The binder covers a mostly helical surface of a bacterial DUF4180 domain-containing protein, where hydrophobic side chains lie among charged and polar ones. It is a 63-residue minibinder that meets this surface with two helices. All structures, and all gains or losses in binding, are computed rather than measured.

Target sequence: MNIQTHLINNTKVAEVISDEMIIRTAEDGLGLLGDIYYQGFDNLIIYDRNITVDFFDLKNRIAGEILQKFSNYRVRLAIVGDFTNYSGKSIRDFIFESNKMGHINFVSSLSEALAKLSKR

Starting design: MKKKEIREILKEFLIQFAIDFQLDMLAAIEMGELDEESEKILKKIYNFMKNLIKYLDKIDENE

Computed backbone of the complex, before any changes:
Amino acid sequence: MNIQTHLINNTKVAEVISDEMIIRTAEDGLGLLGDIYYQGFDNLIIYDRNITVDFFDLKNRIAGEILQKFSNYRVRLAIVGDFTNYSGKSIRDFIFESNKMGHINFVSSLSEALAKLSKR
Amino acid sequence: MKKKEIREILKEFLIQFAIDFQLDMLAAIEMGELDEESEKILKKIYNFMKNLIKYLDKIDENE
């Protein structure tokens, strides 16, 4: 796993660059958060292809455990992927409301992720 | 501390609390752990938090 640093509008963002599944469990997500937090990043970009599909099933608490910690440590997150095909009401509601609040973001491109995380 | 800075701190706390609350609420809904009245109450609480966040945003935009 490699971290690429972006500096946009005085905002420092870590982008996870990998061909592997990085987040399979809540422990994996918390480990990643700890790593980038210790390095002084307040913003993270990760791709949906690096995250288990089980993350998006809210009842298994993988997303809950991970995203609540991102919120608590004030690390803003953008997940880059295709979220248009989720049909469950809960996950659609969460994605919609989360994007409006802007701390946890579900976006379709790196450019959109950088734009979202560079705004205060 | 300036009043605008206090409102930004308050907004950050409300956003953090709203994220935590929504994730717990949605997980409980998906697990079938809530009766209909409890679900209604939790949704009302969540909507109240969203409205407070929107109100703070509106104040900052008009300044």

Target residues are marked as such below, and all others are the binder's. Each variant is made from, and compared with, the best design so far, initially the starting design. Mutations carry forward only where stated.

## Variant 1

A18 in helix 1 and Y46 in helix 2 both touch target M101, and Y46 also meets target E97. Is A18->L/Y46->W predicted to be an improvement?

Result: No, a step backward. L18 still touches target M101, but W46 and I15 lose it, and K50 nears the like-charged target K100. The added bulk may disturb packing around the methionine.

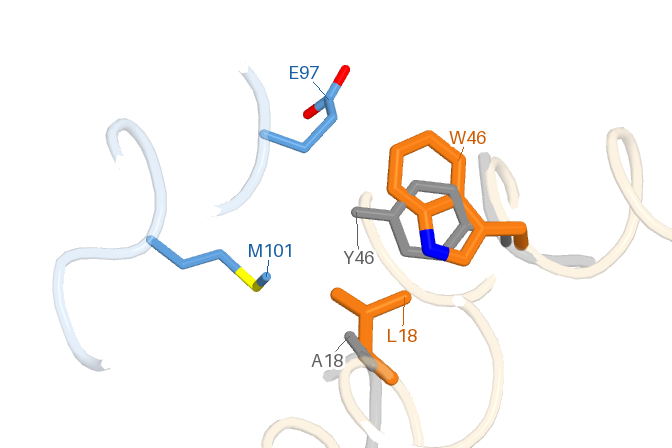
A18->L/Y46->W beside target E97 and M101, with old side chains gray, new ones orange and target residues blue. Here and below, any dashes link polar atoms that lie close in one sampled model; the description keeps to bonds found in a majority of the models.

## Variant 2

Along helix 1, E12 forms a salt bridge with target R74, I19 touches target S71 and H103, A27 meets target R61, and I29 grazes target S90. Would E12->Y/I19->S/A27->Q/I29->G be worth keeping?

Result: No, predicted binding declines. Y12 and Q27 hydrogen-bond to the target backbone, but the salt bridge disappears and S19 makes little contact. Glycine may also weaken the helix, though no single cause is isolated.

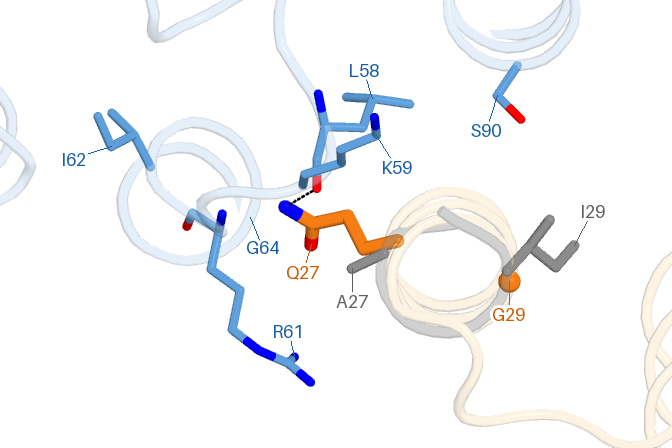
A27->Q/I29->G near target L58, R61 and S90.

## Variant 3

E12->V alone replaces the acidic partner of target R74. Is the modelled binding tighter or looser?

Result: Much looser. Valine rests against target R74 but cannot pair with its charge, which suggests that the salt bridge matters here.

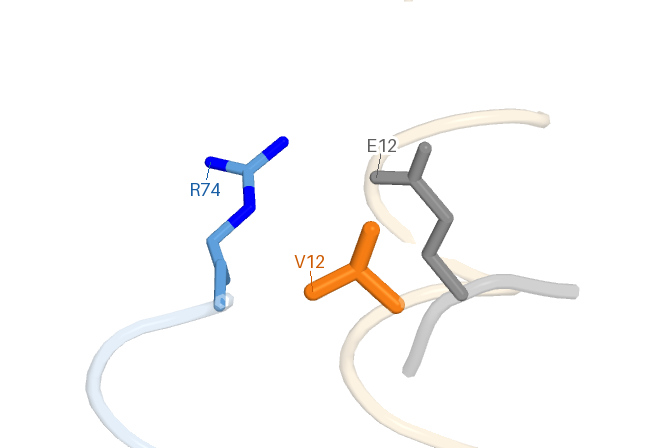
E12->V beside target R74.

## Variant 4

L23 lies against target G64, L67, Q68 and F94, and L26, a turn along helix 1, against target L58, S90 and F94. Is L23->R/L26->A a poorer binder?

Result: Yes, it is predicted to be far poorer, with no reliable bound structure. Putting a charge into this largely nonpolar patch while trimming a neighboring leucine probably undermines its packing.

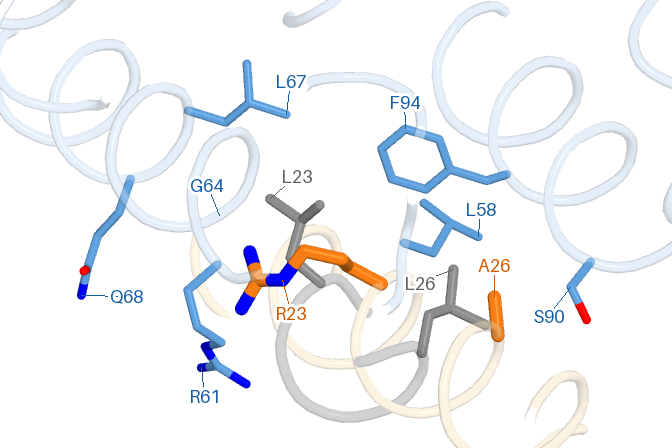
L23->R/L26->A among target L58, G64, L67 and F94.

## Variant 5

Q22, in helix 1, rests against target F94. Does Q22->F compromise recognition?

Result: Yes, severely, according to the prediction. The binder cannot be placed with confidence, so contacts offer no explanation. A rigid ring may fit poorly where the flexible, polar glutamine sat.

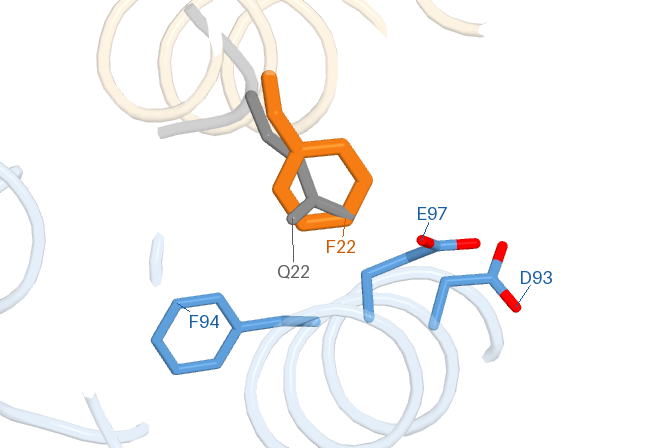
Q22->F near target D93, F94 and E97.

## Variant 6

Q22 touches target F94, E30 and M31 lean on target K59, and E30 hydrogen-bonds to target S90. D57, in helix 2, has no lasting contact. Is Q22->N/E30->D/M31->L/D57->E predicted to be an improvement?

Result: No, a large step backward, leaving the bound arrangement uncertain. Shorter side chains may lose their reach, but the four effects cannot be separated.

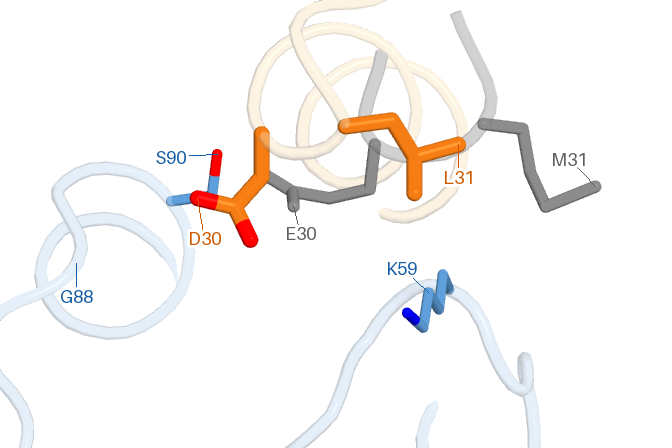
E30->D/M31->L near target K59 and S90.

## Variant 7

In helix 1, Q16 contacts target S71, while E30 meets target K59 and S90. If Q16->N/E30->Y were adopted, would it be worth keeping?

Result: No, computed binding declines sharply, and no dependable complex emerges. Lost reach at position 16 or a bulky ring replacing the acid at 30 could be responsible.

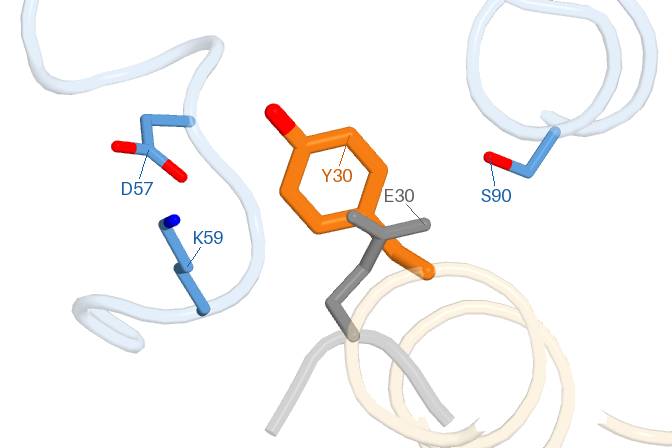
E30->Y near target D57, K59 and S90.

## Variant 8

L26 sits against target L58, S90 and F94, and M31 against target K59. Is L26->F/M31->Q expected to bind more tightly or more loosely?

Result: More loosely. F26 adds contact with target D93, and Q31 hydrogen-bonds to the backbone of target K59. However, I15, A18 and Y46 leave target M101 as I19 reaches it, suggesting an unfavorable shift of the binder.

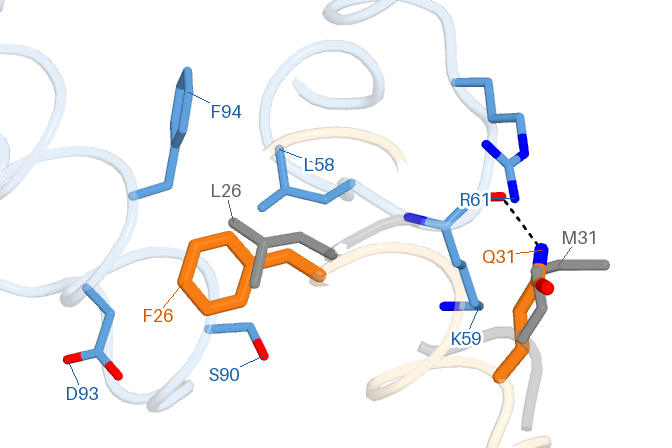
L26->F/M31->Q among target L58, K59, D93 and F94.

## Variant 9

L26->W/E30->A replaces the same leucine and the glutamate bonded to target S90. Is this a poorer binder?

Result: Yes, poorer in the prediction. W26 reaches target D93, but A30 loses the hydrogen bond, and K43 and K50 approach target K89 and K100. Lost bonding and repulsion between lysines may outweigh the larger ring's contact.

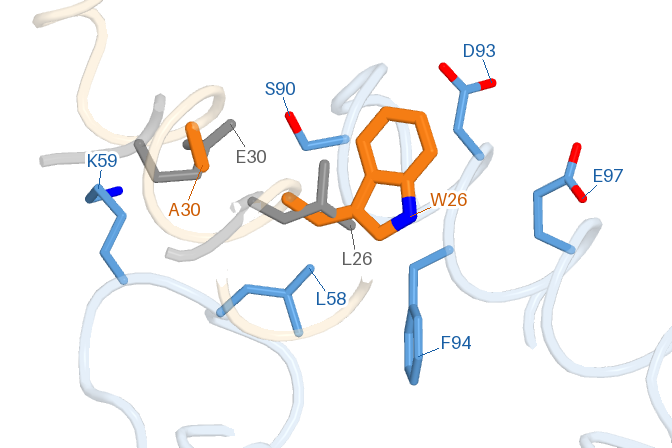
L26->W/E30->A among target K59, S90, D93 and F94.

## Variant 10

F13, in helix 1, makes no stable target contact, whereas M31 touches target K59. Does F13->W/M31->D compromise recognition?

Result: Yes, predicted recognition suffers greatly. An acid near a lysine might seem attractive, but without a trustworthy bound structure the cause remains open. Aspartate's low preference for helices could contribute.

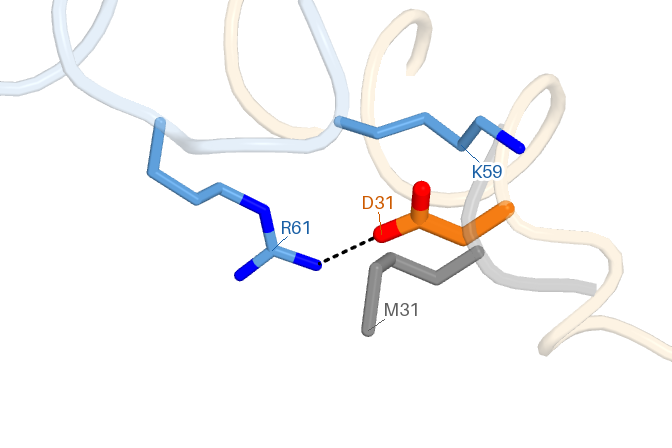
M31->D near target K59 and R61.

## Variant 11

D24, in helix 1, forms a salt bridge with target R61 and a hydrogen bond with target Q68. K54, in helix 2, has no regular partner. Is D24->W/K54->I predicted to be an improvement?

Result: No, a step backward. W24 only brushes target R61, and I54 stays unengaged. New packing by E12, I15 and Q16 apparently fails to repay the lost polar bonds and other contacts.

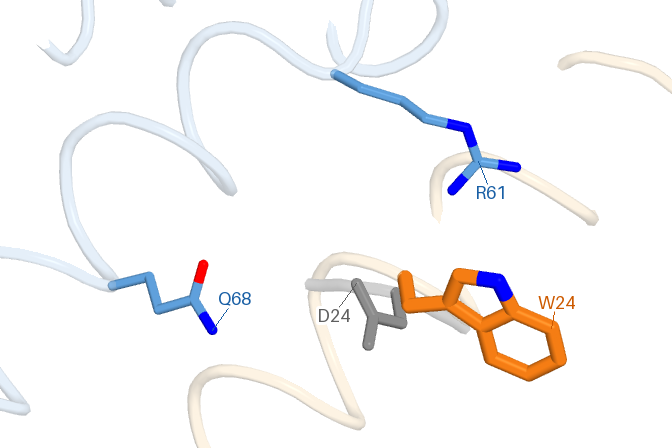
D24->W beside target R61 and Q68.

## Variant 12

E12 pairs with target R74, and A18 touches target M101. Would E12->I/A18->V be worth keeping?

Result: No, modelled binding falls steeply, and the binder's placement is uncertain. As in variant 3, removing the acid is a plausible cause, though valine may also crowd the methionine.

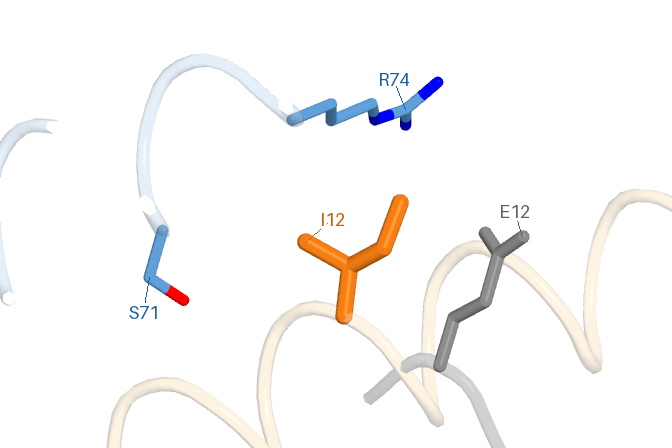
E12->I near target S71 and R74.

## Variant 13

Y46->F removes the hydroxyl from the helix 2 ring lying against target E97 and M101. Is predicted binding tighter or looser?

Result: Tighter, and this becomes the best design so far. F46 keeps both contacts. E12 and I15 gain target H103 and L23 gains target A63, while I19 and D20 lose contacts. A less polar ring of similar size may suit the methionine and let the binder settle differently.

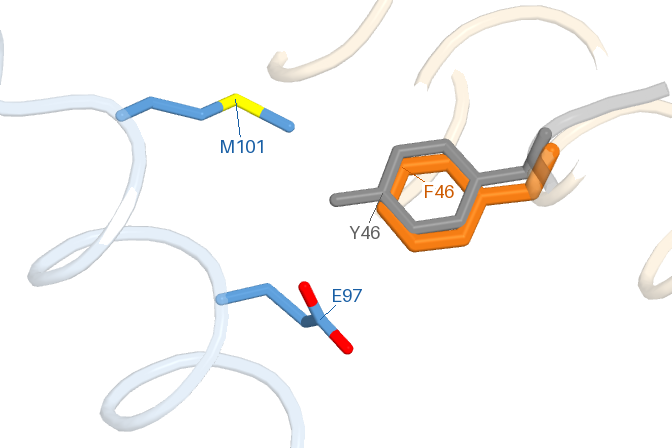
Y46->F beside target E97 and M101.

## Variant 14

Midway along helix 1, I19 now only skims target F94, M101, H103 and I104, and D20 scarcely reaches target Q68. Is I19->T/D20->L a poorer binder?

Result: No, it is predicted to be better, and both mutations carry forward. T19 settles against target F94, and L20 against target L67 and Q68. Q16 takes over target H103 from E12 and I15. Exchanging an underused acid for hydrophobic contact plausibly helps, although neither mutation is tested alone.

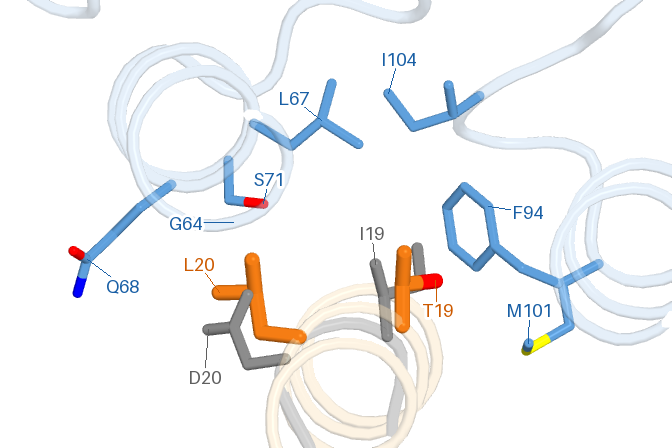
I19->T/D20->L among target L67, Q68 and F94.

## Variant 15

Q22 now touches target F94 and E97, and I53, in helix 2, touches target M101. Does Q22->N/I53->W compromise recognition?

Result: Yes, computed recognition is far worse, with no reliable complex. Every variant replacing Q22 has fared badly, hinting that its length and polarity fit here, but the bulky tryptophan could also be responsible.

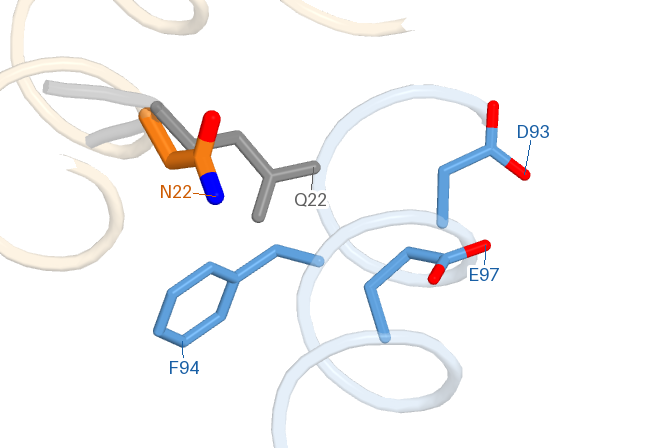
Q22->N near target D93, F94 and E97.

## Variant 16

L23 contacts target A63, G64 and F94, and D24 pairs with target R61. E30 and M31 touch target K59, with E30 also bonded to target S90. Is L23->V/D24->N/E30->D/M31->A predicted to be an improvement?

Result: Yes, and all four join the best design so far. V23 keeps the leucine's partners, D30 keeps the hydrogen bond, and A27 gains target L58. N24 loses the salt bridge, A31 hardly reaches target K59, and I53 leaves target M101. Smaller side chains may let helix 1 sit closer, but the contacts alone do not explain the gain.

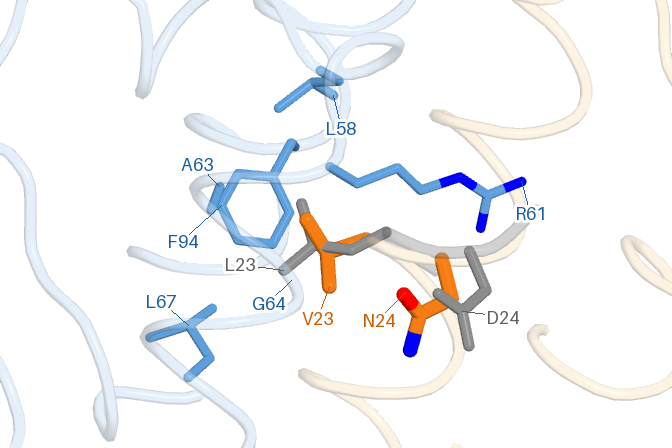
L23->V/D24->N among target R61, A63, G64 and F94.

## Variant 17

L10 and F13, early in helix 1, have no persistent target contacts. Would L10->I/F13->E be worth keeping?

Result: Not especially; predicted binding barely changes, and neither mutation is retained. I10 remains unengaged, while E13 takes the salt bridge with target R74 from E12, probably an even trade.

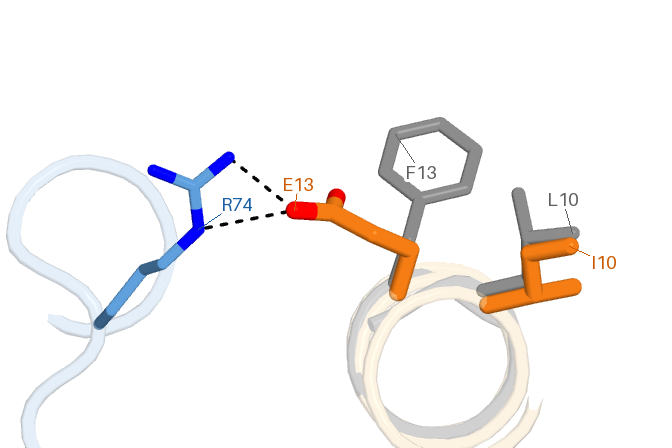
L10->I/F13->E with target R74.

## What the target favors

The best design overall is variant 16, which is predicted to bind far better than the start. It carries I19->T/D20->L/L23->V/D24->N/E30->D/M31->A/Y46->F.

Final design: MKKKEIREILKEFLIQFATLFQVNMLAAIDAGELDEESEKILKKIFNFMKNLIKYLDKIDENE

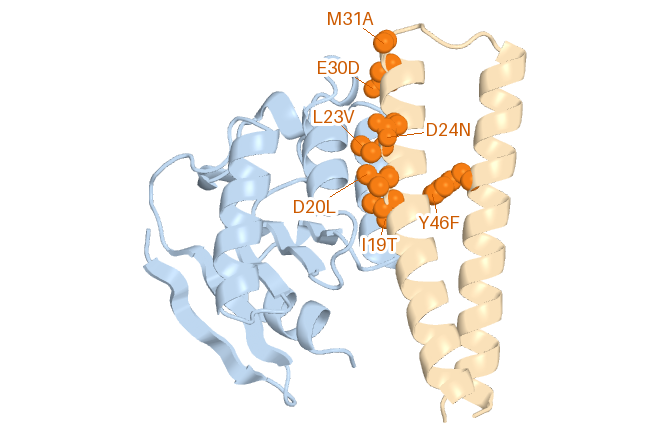
The final complex, with the target pale blue, the binder pale orange and side chains that differ from the start as orange spheres.

The predictions favor modestly sized, mostly nonpolar side chains along helix 1. T19, V23 and L26 gather around target F94 alongside the polar Q22, while L20 covers target L67 and Q68, and A27 meets target L58 and R61. Target M101 is served by I15, a small A18 and the phenyl ring of F46. Of the retained mutations, only Y46->F is tested alone, so the others are supported as groups.

Around this core, the favored design uses complementary polar groups: an acid at 12 or 13 for target R74, D30 to accept a hydrogen bond from target S90, loop residue E33 to pair with target R61, and K50 to pair with target E97.

The predictions argue against leaving target R74 without an acidic partner or replacing Q22. Less certainly, because the mutations come in combinations, they also disfavor a positive charge at 23, larger side chains at 18, aromatic rings at 24, 26 or 30, and tryptophan at 46.